Side-chain changes in a minibinder against a bacterial tRNA deaminase

The target is a bacterial tRNA(adenine(34)) deaminase: MEACMSDDLKFLHRAVELALLAEQQGNLPIGALITLDGEVIAEAGNAMLTPHYHPGRHAETEALQRVAIALWPRSRDMTCYTTLEPCMMCMGTLLLHGVGRIVFGAQDSAGGAGKALACLPPYYAEGKGVPQWHGPLLPEICDDLFKRALLRFDPRGCFSRNDATPAHGASFFKPAGAAGDYR

The starting binder has 72 residues: NRASLAKAYDRAHDRAAPGLSGEKLERLERLRAHFYRFLEKRDAIERRAPSMSPEEYQRALAELAASSRFVD

Folding the sequences together gives this model.
């Protein structure tokens, strides 16, 4: 209990700061960082909306791309801290690279990838191993950030039932046949 | 909204503080104070933002990010 509250809260608060700065820059208020041996080795905010739309520039993926390649043999010892439970895309990237521990501030009961951990392909479940998946650890702050992200992404509530995109355009979760519709 | 974020942080602090003592509680209090200073600096940038060029605004945000890391 004490270890979880001590360092995890420190790093989640940094992720909150990155989320707030991302929002100030016109992106979604989501922030993430990667630690190894108790040290921050990469950090980022969501960059999906500015300077131009890119559906893959989530806080987690932006932080992961900044990890020095020489450190990747140590990936099992890395922790990803994020203000919001990783989505399926980000979870897949974290799993592919073998990040050992994920800590998140707010749960996303509709879109968060935690439930998928029970049904992973053998490459991940047997080979890489299921990561530790801890959260929500800071819902008092991060639930509000999540609500603001949804409002910025879907200001008219068009995705409140079954999808999370604006009325048109930048859809992550709106199926229109093939994945190419995101383009 | 700074007031909403401050109240949210106070609730998070009140949930985490029971059961802590000594250095762990002092560290939690320093983290709280740090976050409030971050919010104050952020608000100051936003008040000045209408008078800034885009380049000045981005530099102010980058400086805040670099200066706001919590040090144990």
């Amino acid at each position: 209990m004490e270890a979880c509250m001590s360092d995890d809260l420190k790093f989640l608060h940094r992720a909150v700061e990155l989320a707030l700065l991302a929002e100030q820059q016109g992106n979604l208020p989501i922030g993430a960082l990667i630690t190894l041996d108790g040290e921050v080795i990469a950090e980022a905010g969501n960059a999906m909306l500015t300077p131009h739309y890119h559906p893959g520039r989530h806080a987690e993926t932006e932080a992961l791309q900044r990890v020095a390649i020489a450190l990747w043999p140590r990936s099992r010892d890395m922790t990803c801290y994020t203000t919001l439970e990783p989505c399926m895309m980000c979870m897949g990237t974290l799993l592919l690279h073998g990040v050992g521990r994920i800590v998140f501030g707010a749960q996303d009961s509709a879109g968060g990838a935690g439930k998928a951990l029970a049904c992973l392909p053998p490459y991940y479940a047997e080979g890489k191993g299921v990561p530790q998946w801890h959260g929500p650890l800071l819902p008092e702050i991060c639930d509000d950030l999540f609500k603001r992200a949804l409002l910025r992404f879907d200001p008219r509530g068009c995705f409140s039932r079954n999808d999370a995109t604006p009325a048109h355009g930048a859809s992550f979760f709106k199926p229109a046949g093939a994945a190419g519709d995101y383009r | 909204n700074r007031a909403s974020l401050a109240k949210a942080y106070d609730r998070a602090h009140d949930r985490a503080a029971p059961g802590l003592s000594g250095e762990k509680l002092e560290r939690l209090e320093r983290l709280r104070a740090h976050f409030y200073r971050f919010l104050e600096k952020r608000d100051a940038i936003e008040r000045r933002a209408p008078s800034m060029s885009p380049e000045e605004y981005q530099r102010a945000l980058a400086e805040l990010a670099a200066s706001s890391r919590f040090v144990d």

The site centres on the target helix running from Ser6 to Gln25, where hydrophobic Val16, Leu20 and Leu21 lie among charged and polar neighbours. The binder's second helix lies against it, the third meets target Arg14, Gln24 and Gln25, and the first reaches across to target Glu140 and Ile141. All structures and binding effects here are inferred by computation, not measured. Each trial changes the baseline, meaning the best binder so far.

Trial 1. Phenylalanine 35 to glutamine, with tyrosine 57 to arginine, comes out far behind in the prediction. Binder Phe35, in the second helix, rests on target Val16, Glu17 and Leu20, while binder Tyr57 only grazes target Gln24. The variant cannot be placed reliably. Losing hydrophobic cover is a likely cause, though the two changes are not separated.

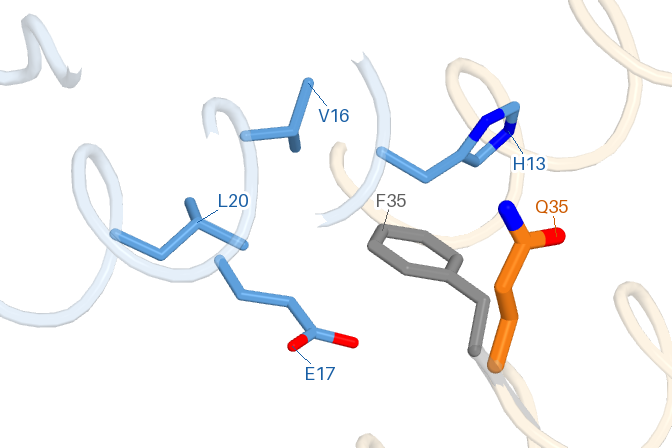
Phenylalanine 35 to glutamine is overlaid on the baseline pose, with the old side chain gray, the new one orange, and target His13, Val16, Glu17 and Leu20 blue. Only one of the repeated predictions is pictured each time, with dashes for its possible hydrogen bonds; the text follows the consensus of the predictions, so the two can differ.

Trial 2. Alanine 65 to lysine and serine 67 to threonine, both in the third helix, have a positive predicted effect. Binder Lys65 keeps the backbone hydrogen bond to target Arg14 and now reaches target Leu18, Leu21 and Glu43. Its hydrocarbon stem and positive tip plausibly suit two leucines beside an acid. Binder position 67 makes no lasting contact either way, but its contribution cannot be excluded. Both changes enter the baseline.

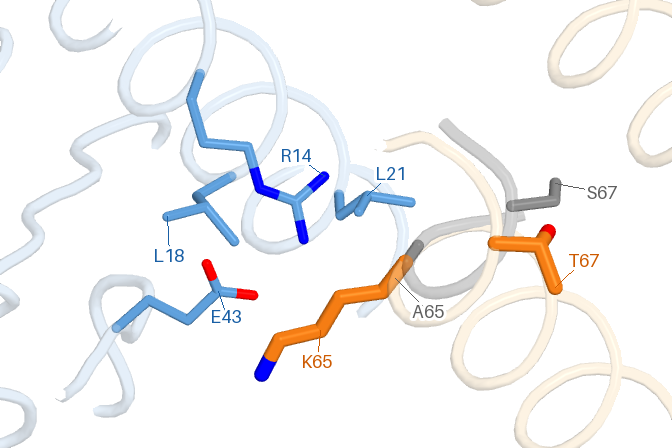
Alanine 65 to lysine and serine 67 to threonine appear with target Arg14, Leu18, Leu21 and Glu43.

Trial 3. With arginine 11 to lysine and leucine 61 to tyrosine, the binder underperforms in silico. Its Lys11 still touches target Glu140. Its Tyr61 gains a hydrogen bond to target Gln24 but leaves target Gln25, and binder Arg42 and Glu46 lose their own contacts with Gln24. The larger ring may crowd this corner.

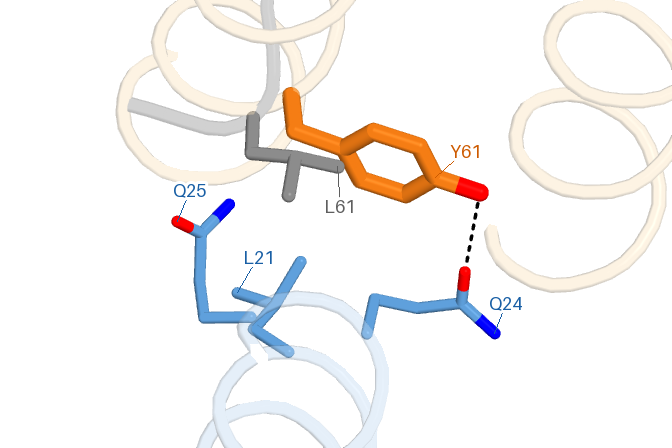
Leucine 61 to tyrosine is shown beside target Leu21, Gln24 and Gln25.

Trial 4. Alanine 16 to aspartate has a strongly negative predicted effect. Binder Ala16, in the first helix, just brushes target Leu9, and the variant yields no dependable model of the complex. A carboxylate beside that leucine probably gives up water without gaining a partner.

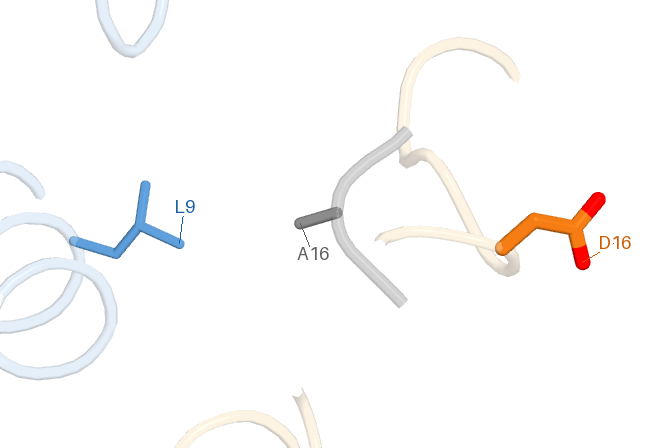
Alanine 16 to aspartate is overlaid on the baseline pose near target Leu9.

Trial 5. A binder with arginine 11 to glycine and phenylalanine 35 to glycine is predicted to bind far worse. The changes strip away side chains that meet target Glu140 and target Val16 and Leu20, respectively, and no convincing arrangement emerges. Lost packing could be responsible, as could glycine's tendency to loosen helices.

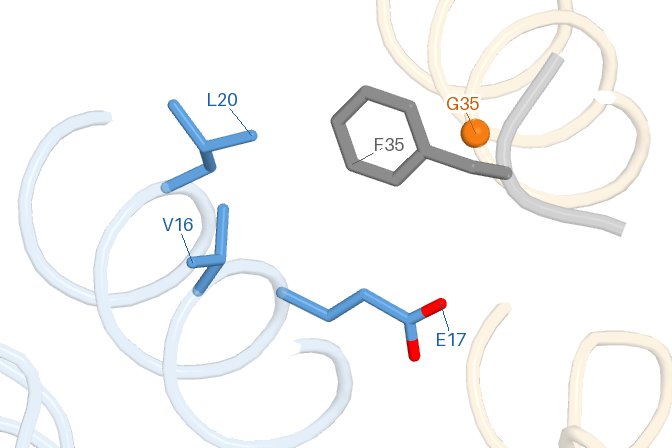
Phenylalanine 35 to glycine is superimposed on the baseline pose with target Val16, Glu17 and Leu20.

Trial 6. Alanine 12 to histidine, paired with glutamine 58 to threonine, underperforms by a wide margin in silico. In the baseline, binder Ala12 sits against target Glu140, and binder Gln58 hydrogen-bonds to target Gln25. The ring may not fit, or threonine may be too short to keep that bond, but the variant's placement is too uncertain to tell.

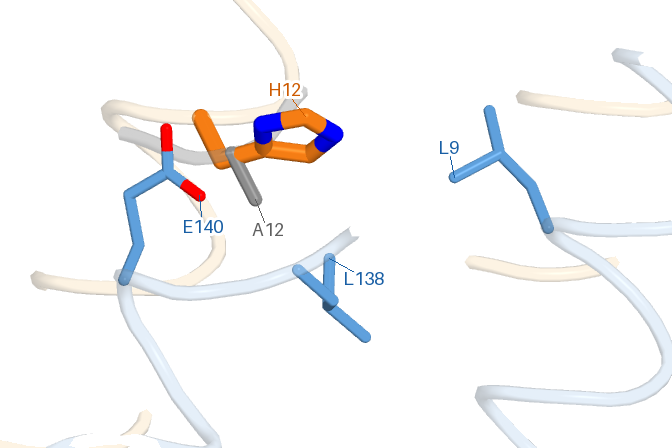
Alanine 12 to histidine is overlaid on the baseline pose among target Leu9, Leu138 and Glu140.

Trial 7. Arginine 2 to asparagine, with glutamate 46 to methionine, comes out ahead in the prediction. In the binder's second helix, Met46 lies against target Gln24, where glutamate makes a hydrogen bond. An exposed hydrogen bond competes with water, so packing may be a fair exchange. Binder position 2 has no persistent contact before or after, yet the gain belongs to the pair, and both are kept.

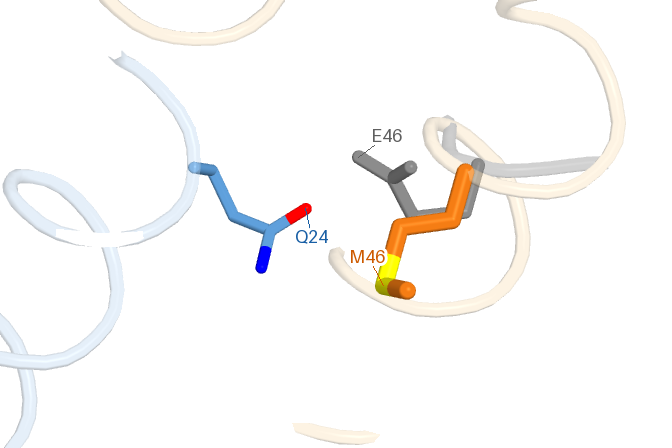
Glutamate 46 to methionine is shown with target Gln24.

Trial 8. Changing alanine 16 to leucine gives a design predicted to bind better. A glancing contact with target Leu9 becomes proper packing. Taken with the aspartate result, this suggests that the spot rewards a nonpolar side chain long enough to close the gap. Binder Leu16 joins the baseline.

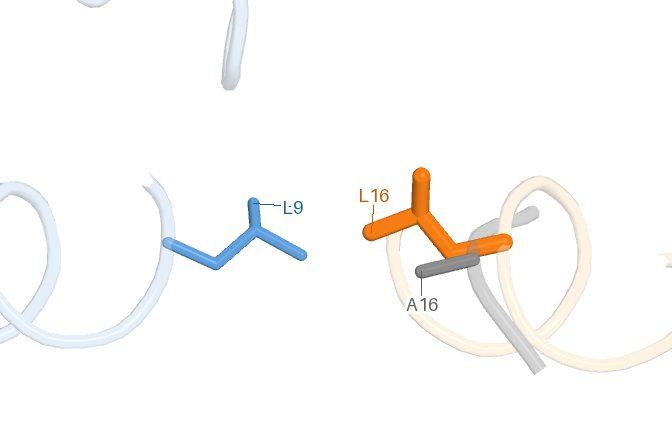
Alanine 16 to leucine appears beside target Leu9.

Trial 9. Arginine 27 to phenylalanine leaves the prediction about level. Binder Arg27, in the second helix, hydrogen-bonds to target Ser6 and forms a salt bridge with target Asp7, but sits near the target's positive Lys10. Phenylalanine keeps only the packing against Ser6, while binder Leu5 picks up target Ile141. Relief from repulsion may offset the lost polar bonds. The baseline retains arginine.

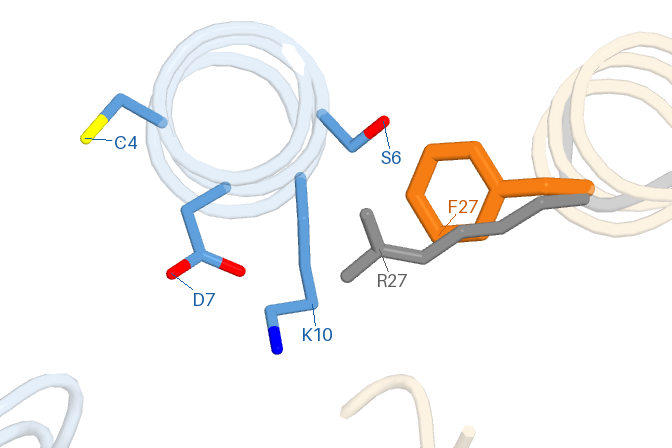
Arginine 27 to phenylalanine is shown with target Ser6, Asp7 and Lys10.

Trial 10. For arginine 27 to glutamate, the predicted effect is negative. The hydrogen bond to target Ser6 survives, and binder Lys24 now touches that serine too. However, the salt bridge to target Asp7 gives way to two neighbouring negative charges, which probably explains the loss.

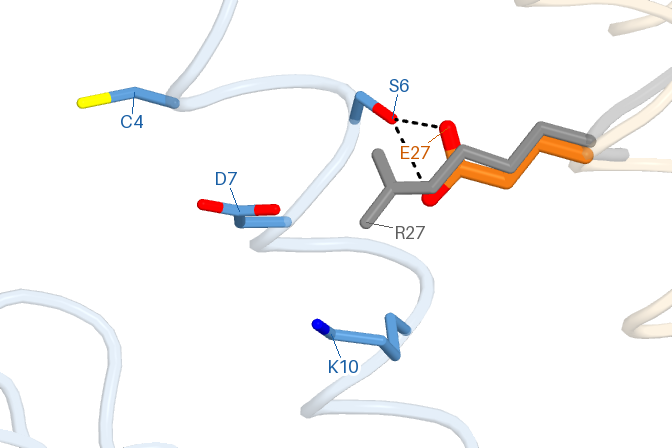
Arginine 27 to glutamate appears with target Ser6, Asp7 and Lys10.

Trial 11. Tyrosine 9 to leucine, with alanine 12 to asparagine, roughly ties the baseline in silico. Binder Leu9 keeps target Ile141 but loses target His13, while binder Asn12 adds contact with target Leu138 and a hydrogen bond to target Glu140. Binder Phe35 also trades target Leu20 for Glu17. These effects may cancel or may each be small, and neither change is kept.

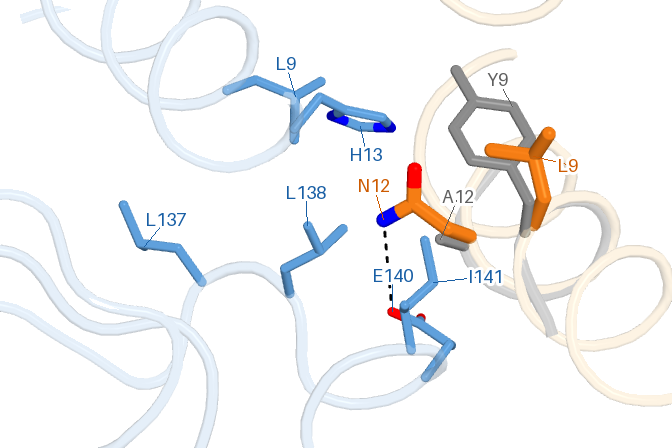
Tyrosine 9 to leucine and alanine 12 to asparagine are shown with target His13, Leu138, Glu140 and Ile141.

Trial 12. Phenylalanine 38 to tryptophan and methionine 46 to tyrosine put the design far behind in the prediction. Binder Phe38 nestles against target Glu17, Leu20 and Leu21, and binder Met46 against target Gln24. Both replacements add bulk along the second helix and could keep it from seating, although there is no trustworthy model to confirm that.

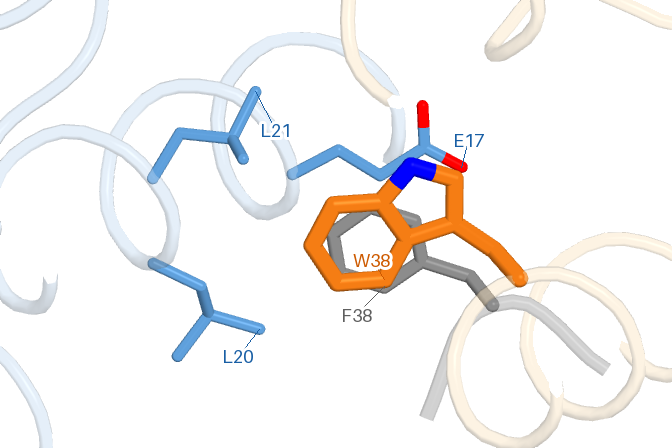
Phenylalanine 38 to tryptophan appears beside target Glu17, Leu20 and Leu21.

Trial 13. With arginine 27 to tyrosine and leucine 31 to isoleucine, the design is predicted to bind worse. Binder Tyr27 touches target Ser6 without arginine's polar bonds, and binder Ile31 meets target Leu9, Lys10 and His13 just as leucine does. Binder Ser68 loses its hydrogen bond to target Glu17. Since phenylalanine at 27 gives up the same bonds as tyrosine at no evident cost, the local contacts do not explain the result.

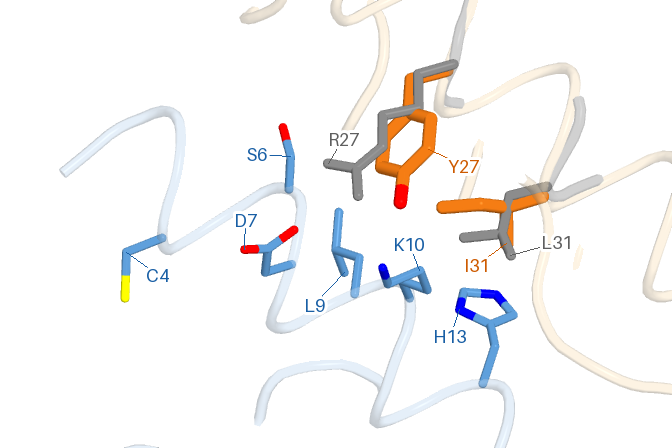
Arginine 27 to tyrosine and leucine 31 to isoleucine are shown with target Ser6, Asp7, Leu9, Lys10 and His13.

Trial 14. Arginine 15 to valine, with phenylalanine 38 to histidine, has a large negative predicted effect. Valine cannot reproduce binder Arg15's salt bridge to target Glu140 or its hydrogen bond to the backbone of target Leu137. Histidine offers target Leu20 and Leu21 a smaller, more polar ring. Either loss could be why the modelled complex becomes unreliable.

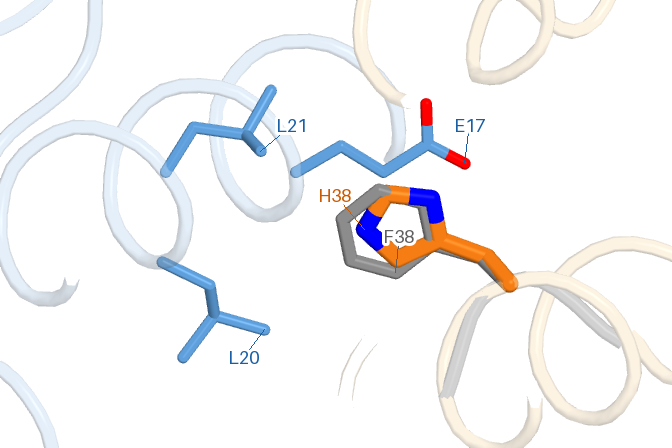
Phenylalanine 38 to histidine is overlaid on the baseline pose with target Glu17, Leu20 and Leu21.

Trial 15. Tyrosine 9 to alanine outperforms the baseline in silico. The binder gives up packing and a hydrogen bond with target His13 and now only skims target Ile141 from this position, so the local contacts offer no explanation. Farther off, binder Ser68 bonds to target Arg14 through backbone instead, and binder Arg69 loses both its proximity to that like charge and its salt bridge to target Glu43. Removing the ring may let the binder settle differently. Ala9 is carried forward.

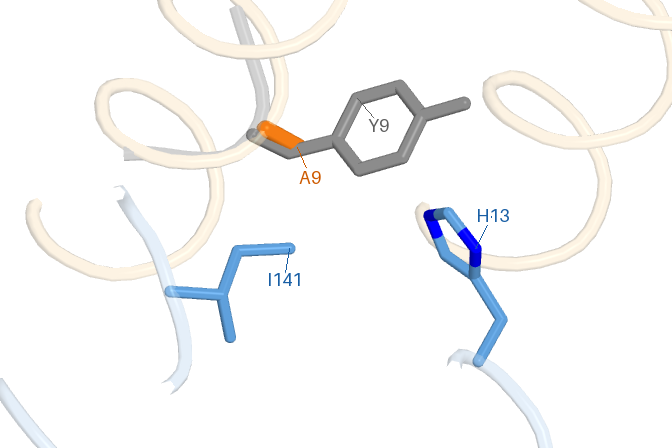
Tyrosine 9 to alanine appears with target His13 and Ile141.

Trial 16. Alanine 9 to tyrosine, with lysine 65 to alanine, comes out behind in the prediction. Binder Tyr9 again lies against target His13 and Ile141, while binder Phe35 loses contact with that isoleucine. Binder Ala65 keeps the backbone bond to target Arg14 but no longer reaches target Leu18, Leu21 or Glu43. Restoring tyrosine already undoes a gain, so the lysine's own worth remains unresolved.

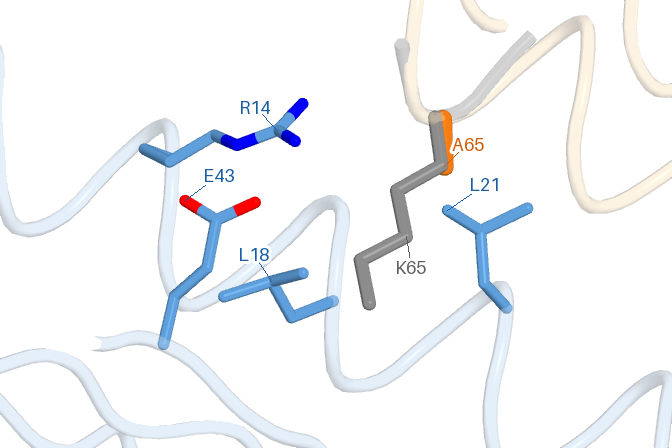
Lysine 65 to alanine is shown with target Arg14, Leu18, Leu21 and Glu43.

The best design is that of trial 15, which has a confidently modelled interface and is predicted to bind far better than the start. It carries Asn2, Ala9, Leu16, Met46, Lys65 and Thr67: NNASLAKAADRAHDRLAPGLSGEKLERLERLRAHFYRFLEKRDAIMRRAPSMSPEEYQRALAELKATSRFVD

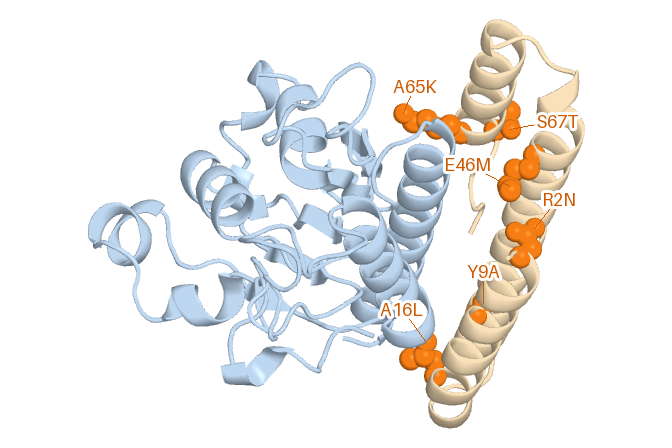
The final complex shows the target in pale blue and the binder in pale orange, with side chains that differ from the start as orange spheres.

The predictions favor a hydrophobic centre, with binder Phe35 and Phe38 covering target Val16, Leu20 and Leu21. Every variant replacing either ring falls far behind, though always alongside a second change. The clearest single preferences lie in the binder's first helix: leucine at 16 to reach target Leu9, and alanine over tyrosine at 9. Binder Met46 against target Gln24, and binder Lys65 across target Leu18, Leu21 and Glu43, suggest that long, flexible side chains suit the edges, although each is favored only as part of a pair.

Around the rim, the favored design pairs binder Arg15 with target Glu140 and binder Arg27 with target Asp7, though phenylalanine does about as well at 27. The predictions argue against acids at binder positions 16 and 27. Less certainly, they also argue against rings at 12 and 61, and against making the two central phenylalanines smaller, bulkier or more polar.